A glutamate on a helix of the bacterial phosphocarrier protein HPr lies where a phenylalanine, a serine and a tyrosine of a designed nanobody meet. HPr is the target, and the nanobody is the binder. Nothing here has been assayed: all structures and effects on binding are computed predictions.

Target: MHTQKLTVVNPTGLHARPAAEFCKIAGTYQSKISLKRLGENEKEGNGKSVIAVMAMGLPKGCEIEISAEGEDEYAAVEALAELVRGGFGEI

Starting binder: QVQLQESGGGLVQPGGSLRLSCAASGFTPSYLGDSWVRQAPEKGLEWVSTIFPRRGSEYYKDSVKGRFTVSRDNAKNTLYLQMNSLKPEDAAQYYCARYVYIGGYSPYGVPPLRGQGTQVTVSS

Predicted complex (target, then binder):
């Protein structure tokens, strides 16, 4: 299992189009992918499920943890981390 | 129009080498990584390697580490896979899978593109 922590930087957060884009990219990897909101209101969900991701409440500024388990786990985490750091085309 | 073309496959003996190429036209490289995948008759599609353009990170399936090298030539918009010390287990149809931006925006739900593939055959 490989894990990376990062901060959501785009104005919309992981909602609507950003959430859908995150989950579509996650779904192209073979690894199981989970997404965790860190802090006081910790939540964890299937990183490939748009409904689960949107229900977590992941606005700009929140700390998250992306985890993947499988043969491509390192590539999956780096791709999703690059997507989040890139701000989904909003920054 | 974006298109991908894999080439460089062929017949080699065990221990031999091949260099695969994946040429692309009409697309803007993404930061989401470019991959090689392969398919053998008894198996589904199998991930082989990924390279990320911004950080230069390279990741490999365990069974090919130390034998295969993934690389990019950004000027030619081409992805490469150098395959050394080839084994019969490496015989497969090889595809590149690349993420692209279309229309200058980060498009909603962009799937990776693949070409028709190139065949690698290893036999004594």
């Amino acid at each position: 299992m490989h894990t990376q922590k990062l901060t959501v930087v785009n104005p919309t957060g992981l909602h609507a189009r950003p959430a859908a884009e995150f989950c579509k990219i996650a779904g192209t990897y073979q690894s199981k992918i989970s997404l965790k909101r860190l802090g006081e209101n910790e939540k964890e969900g299937n990183g490939k499920s748009v409904i689960a991701v949107m229900a977590m409440g992941l606005p700009k500024g929140c700390e998250i943890e992306i985890s993947a388990e499988g043969e491509d786990e390192y590539a999956a985490v780096e791709a999703l981390a690059e997507l989040v750091r890139g701000g989904f085309g909003e920054i | 129009q974006v298109q991908l073309q894999e080439s460089g496959g062929g017949l080699v003996q065990p221990g031999g080498s091949l260099r695969l190429s994946c040429a692309a036209s009409g697309f803007t490289p993404s930061y989401l990584g470019d991959s090689w995948v392969r398919q053998a008759p008894e198996k589904g599609l199998e991930w082989v390697s990924t390279i990320f353009p911004r950080r230069g990170s390279e990741y490999y399936k365990d069974s090919v580490k130390g034998r295969f090298t993934v690389s990019r030539d950004n000027a030619k918009n081409t992805l490469y896979l150098q395959m050394n010390s080839l084994k019969p287990e490496d015989a497969a149809q090889y595809y590149c899978a690349r993420y692209v931006y279309i229309g200058g925006y980060s498009p909603y739900g962009v799937p990776p593109l693949r070409g028709q593939g190139t065949q690698v055959t290893v036999s004594s």

Numbering runs sequentially along each chain, without an antibody scheme. The glutamate is target E78, and its partners are binder F52, S57 and Y59 in CDR2. Each design makes swaps in the baseline, the best binder so far.

## Design 1

The Y31→K, S106→R variant roughly keeps its predicted affinity, and the baseline stands. In CDR1, Y31 rests against target E82, which lysine only grazes. In CDR3, arginine turns serine's faint contact with target E21 into a salt bridge, but approaches the target's positive R17. Gains and costs may cancel.

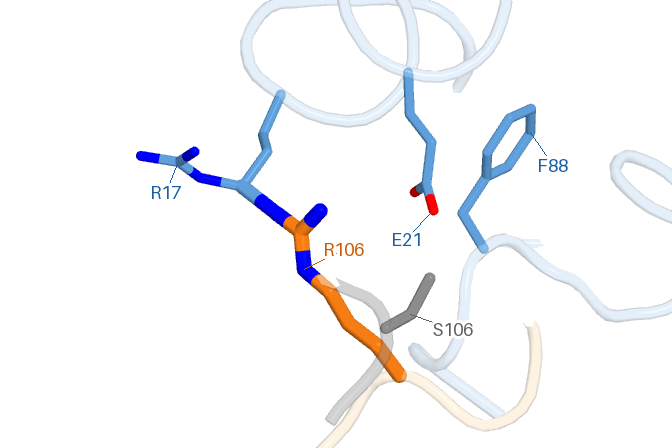
S106→R beside target R17, E21 and F88, with the old side chain gray, the new one orange and target residues blue. The close-ups each come from a single predicted structure, whose polar contacts are dashed; only those that persist from model to model count as bonds in the text.

## Design 2

The computed effect of Y31→S and L32→I on binding is strongly unfavorable. In the baseline, these CDR1 residues cover target E82, I25 and L83. Serine is shorter and isoleucine branches nearer the backbone, so packing may suffer, but the variant has no reliable pose to inspect.

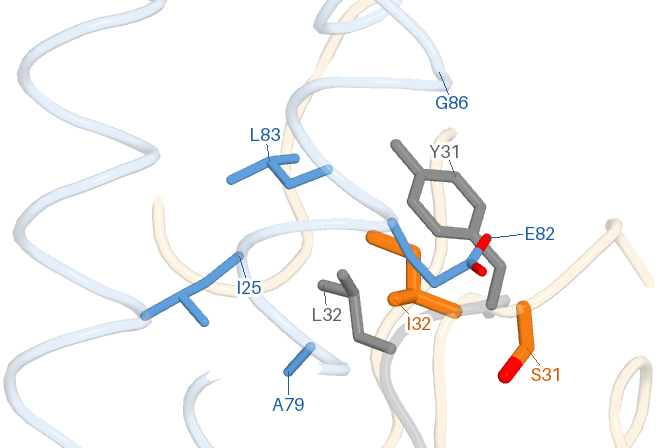
Y31→S and L32→I near target I25, E82 and L83.

## Design 3

With R55→E and G109→D, predicted binding appears greatly diminished. R55 in CDR2 forms a salt bridge with target E82, while G109 in CDR3 skims target K24. The variant cannot be placed confidently; adding carboxylates against a largely acidic site plausibly causes repulsion.

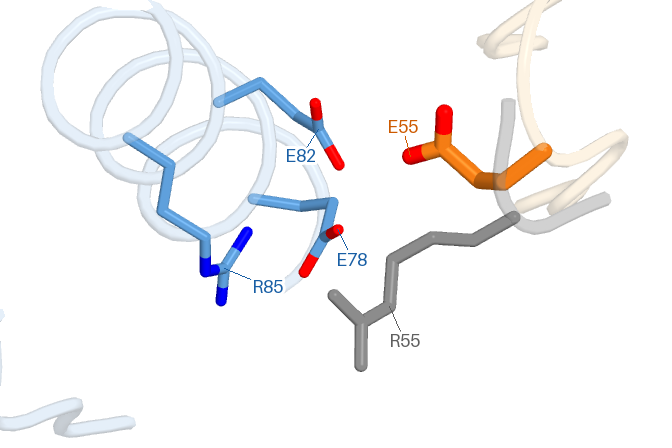
R55→E with target E78, E82 and R85.

## Design 4

The modelled outcome of L32→I and Y59→R is a large loss of engagement. Binder L32 contacts hydrophobic side chains, and Y59 lies against target Y74, A75 and E78, hydrogen-bonding to the last. Arginine could pair with that glutamate but lacks the ring. No dependable pose emerges, and either swap could be responsible.

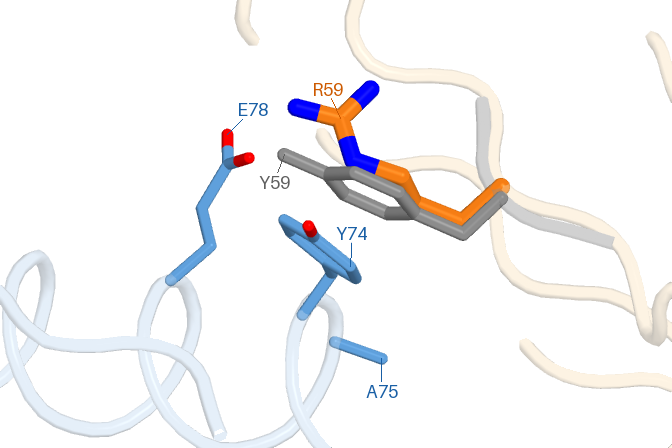
Y59→R laid onto the baseline pose, with target Y74, A75 and E78.

## Design 5

Here is the prediction for R55→T and P111→V: binding is up. Both swaps enter the baseline. Threonine trades the salt bridge with target E82 for a hydrogen bond to target E78, and removes a positive charge near target R85, although binder R54 now approaches that arginine.

Elsewhere, binder L32 gains contact with target E82 and binder P112 with target K24, while binder Y108 leaves target R17. Position 111 in CDR3 makes no lasting contact before or after, but could reshape the loop, so neither swap takes sole credit.

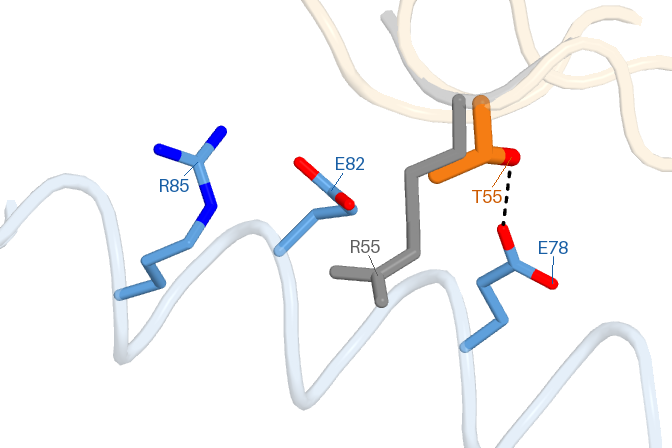
R55→T among target E78, E82 and R85.

## Design 6

The S30→I, P112→V variant loses predicted affinity. Position 30 in CDR1 remains off the interface. In CDR3, P112 touches target K24 and T28, whereas valine keeps only the latter. Lost packing or lost proline rigidity may outweigh the hydrogen bonds gained elsewhere, to target Y29 and E71.

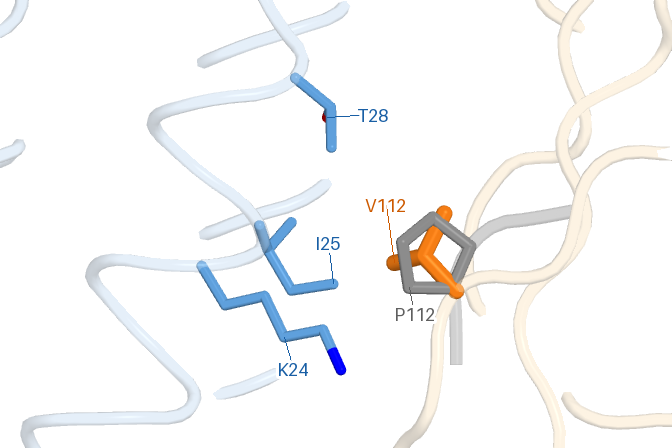
P112→V beside target K24, I25 and T28.

## Design 7

For F52→Y and Y99→L, the expected effect on binding is highly unfavorable. F52 sits on target A75, E78 and A79, where an added hydroxyl may not fit. Y99 in CDR3 touches target I25 and makes a hydrogen bond to target T28 that leucine's side chain cannot. With the pose uncertain, both explanations remain guesses.

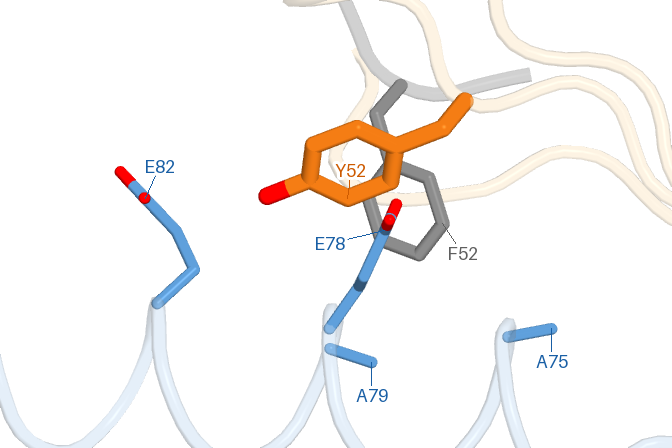
F52→Y over target A75, E78 and A79.

## Design 8

In the presence of Y59→R and G109→I, modelled binding appears much weaker. The ring covering target Y74 and A75 is again removed, and a flexible glycine near target E21 becomes bulky. No clear pose results, but suspicion of Y59→R grows.

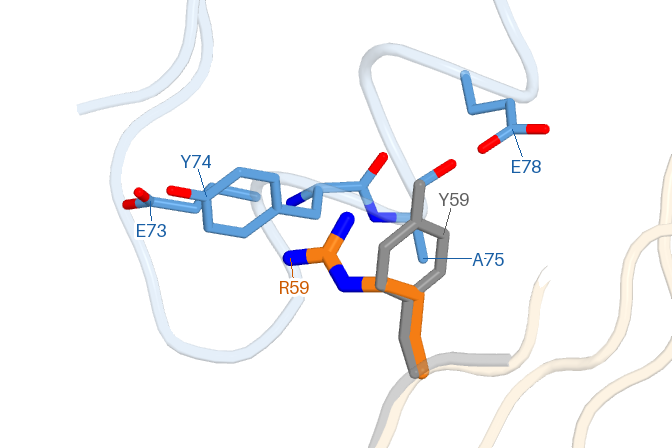
Y59→R superimposed on the baseline pose, near target Y74, A75 and E78.

## Design 9

The predicted outcome of L32→W and R54→E is a steep loss of engagement. L32 fits among target I25, A79, E82 and L83, where tryptophan may be too large. R54 in CDR2 pairs with target E82, which glutamate should repel. The variant's placement is too uncertain to check either inference.

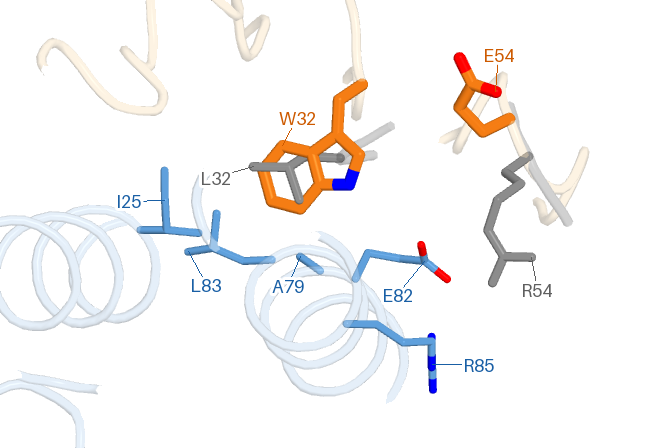
L32→W and R54→E with target I25, A79, E82, L83 and R85.

## Design 10

The computed call for S57→R and Y59→A is that binding is sharply down. Both original side chains hydrogen-bond to target E78, and alanine also gives up tyrosine's broad packing surface. No trustworthy pose is found; a complementary charge apparently cannot compensate.

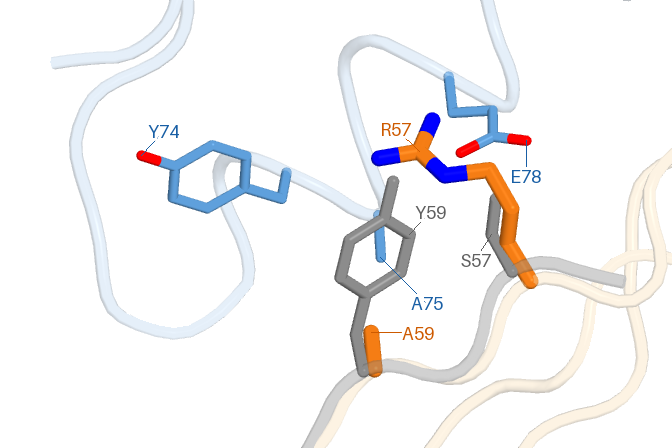
S57→R and Y59→A laid onto the baseline pose, with target Y74, A75 and E78.

## Design 11

The S57→G, Y99→W variant loses much of its predicted affinity. Glycine drops the hydrogen bond to target E78. Tryptophan spreads across target K24, I25 and T28 without tyrosine's hydrogen bond, and binder P112 loses contact with target K24. The broader packing seems a poor exchange.

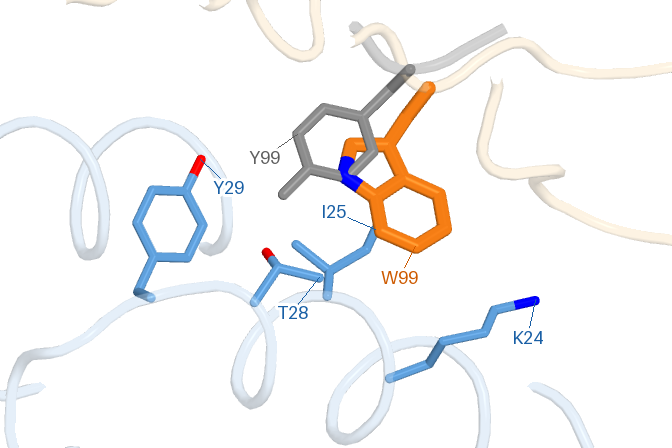
Y99→W against target K24, I25, T28 and Y29.

## Design 12

The modelled effect of Y99→W and Y108→A on binding is unfavorable. Tryptophan packs as before, and binder P112 now loses both target K24 and T28. New CDR3 contacts, from A108 to target R17 and P107 to target G89, apparently fall short. Both W99 designs suggest that the larger ring displaces the proline.

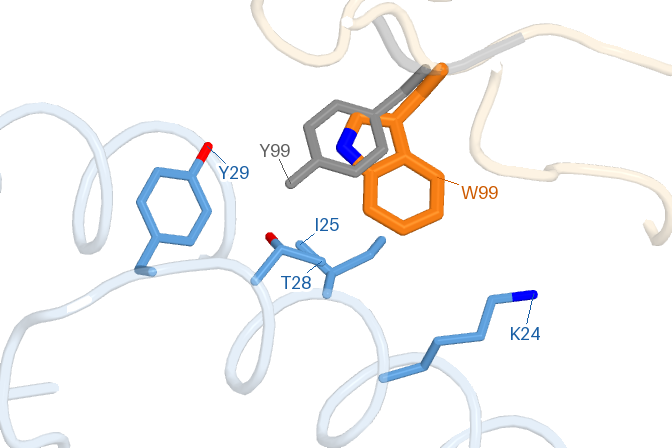
Y99→W beside target K24, I25, T28 and Y29.

## Design 13

With L32→I and Y59→F, predicted binding appears severely diminished. One swap moves a methyl branch beside target I25 and L83; the other removes the hydroxyl available to target E78. No firm pose separates their effects, although every design containing I32 has fared very badly.

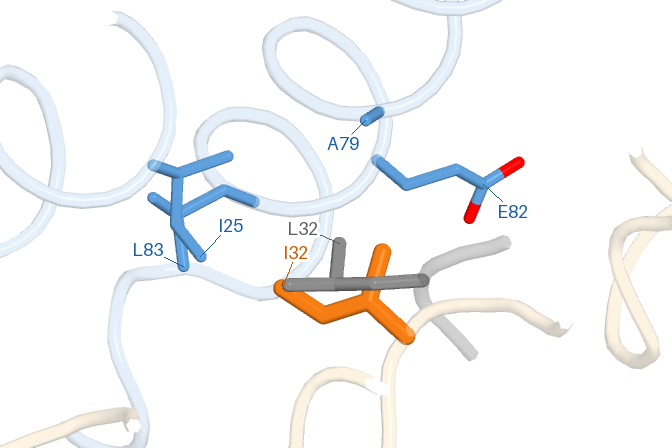
L32→I among target I25, A79, E82 and L83.

## Design 14

The expected outcome of F52→Y and P112→L is a major loss of engagement. These swaps alter the ring over target A75 and A79 and the proline against target K24 and T28. The pose is unresolved, but another large loss with Y52 fits the idea that its hydroxyl is unwelcome.

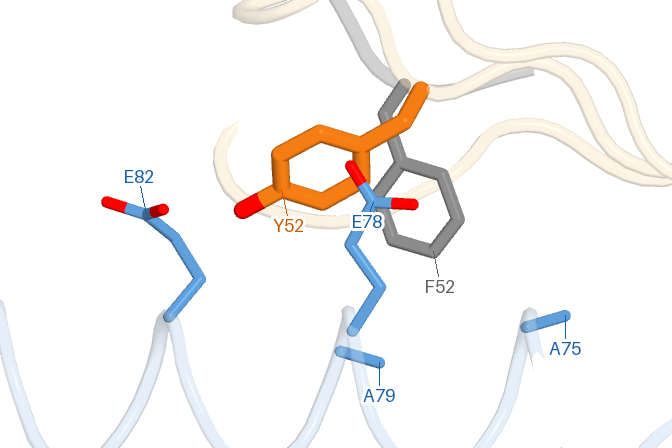
F52→Y near target A75, E78, A79 and E82.

## Design 15

Here is the prediction for S57→K and Y99→L: binding is down. Lysine forms a salt bridge with target E78, but binder T55 and Y59 lose their hydrogen bonds to it, suggesting that the long side chain disrupts its neighbours. Leucine keeps contact with target I25 and loses the bond to target T28.

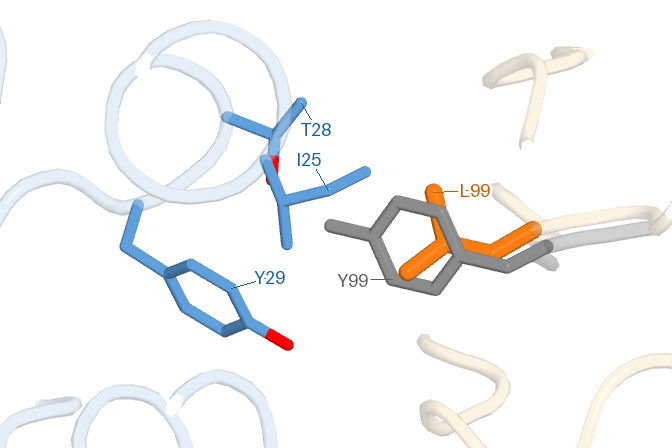
Y99→L beside target I25, T28 and Y29.

## Design 16

The G33→S, Y99→L variant gains predicted affinity and becomes the baseline. In CDR1, serine brushes target Y29 where glycine had no stable contact. L99 again touches target I25 without the bond to target T28, and binder V110 gains packing against target L83.

Because Y99→L also appears in losing designs, its partner swap seems to matter. Serine may steady CDR1, though its slight contact hardly explains the gain.

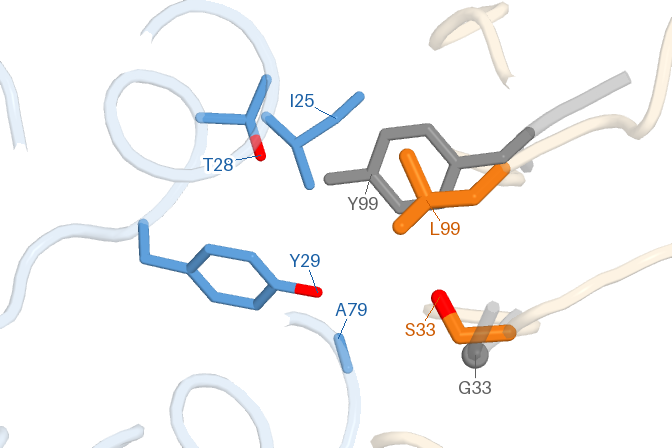
G33→S and Y99→L with target I25, T28, Y29 and A79.

## What HPr asks of a binder

Design 16 is the best overall, carrying G33→S, R55→T, Y99→L and P111→V. Its predicted binding is far better than that of the starting binder.

Final binder: QVQLQESGGGLVQPGGSLRLSCAASGFTPSYLSDSWVRQAPEKGLEWVSTIFPRTGSEYYKDSVKGRFTVSRDNAKNTLYLQMNSLKPEDAAQYYCARLVYIGGYSPYGVVPLRGQGTQVTVSS

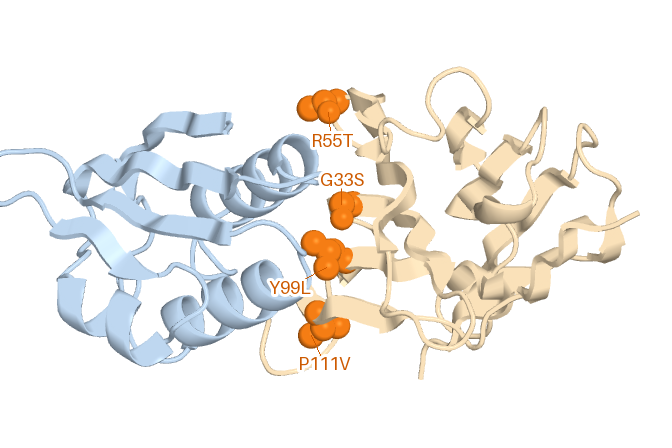
The final complex, with the target pale blue, the binder pale orange and side chains changed from the start as orange spheres.

The predictions favor neutral hydrogen-bond donors around target E78, supplied by binder T55, S57 and Y59. They favor aromatic cover from F52 and Y59 over target Y74, A75 and A79, with binder L32 alongside and R54 paired with target E82. In CDR3, the preferred design puts nonpolar L99 on target I25, V110 on target L83 and P112 on target K24 and T28, accompanied by S33 and V111.

The framework also contributes, though it is never varied: L45 and W47 make backbone hydrogen bonds with target Q30, W47 covers target E71 and D72, and K61 forms a salt bridge with target E71.

Since all swaps come in pairs, individual warnings are inferences. The predictions disfavor designs that reshape binder L32, add a hydroxyl to F52, replace S57, Y59 or P112, enlarge position 99 to tryptophan, or put an acid at 54 or 55. Even on this acidic surface, they favor close fit and preserved hydrogen bonds over added positive charge.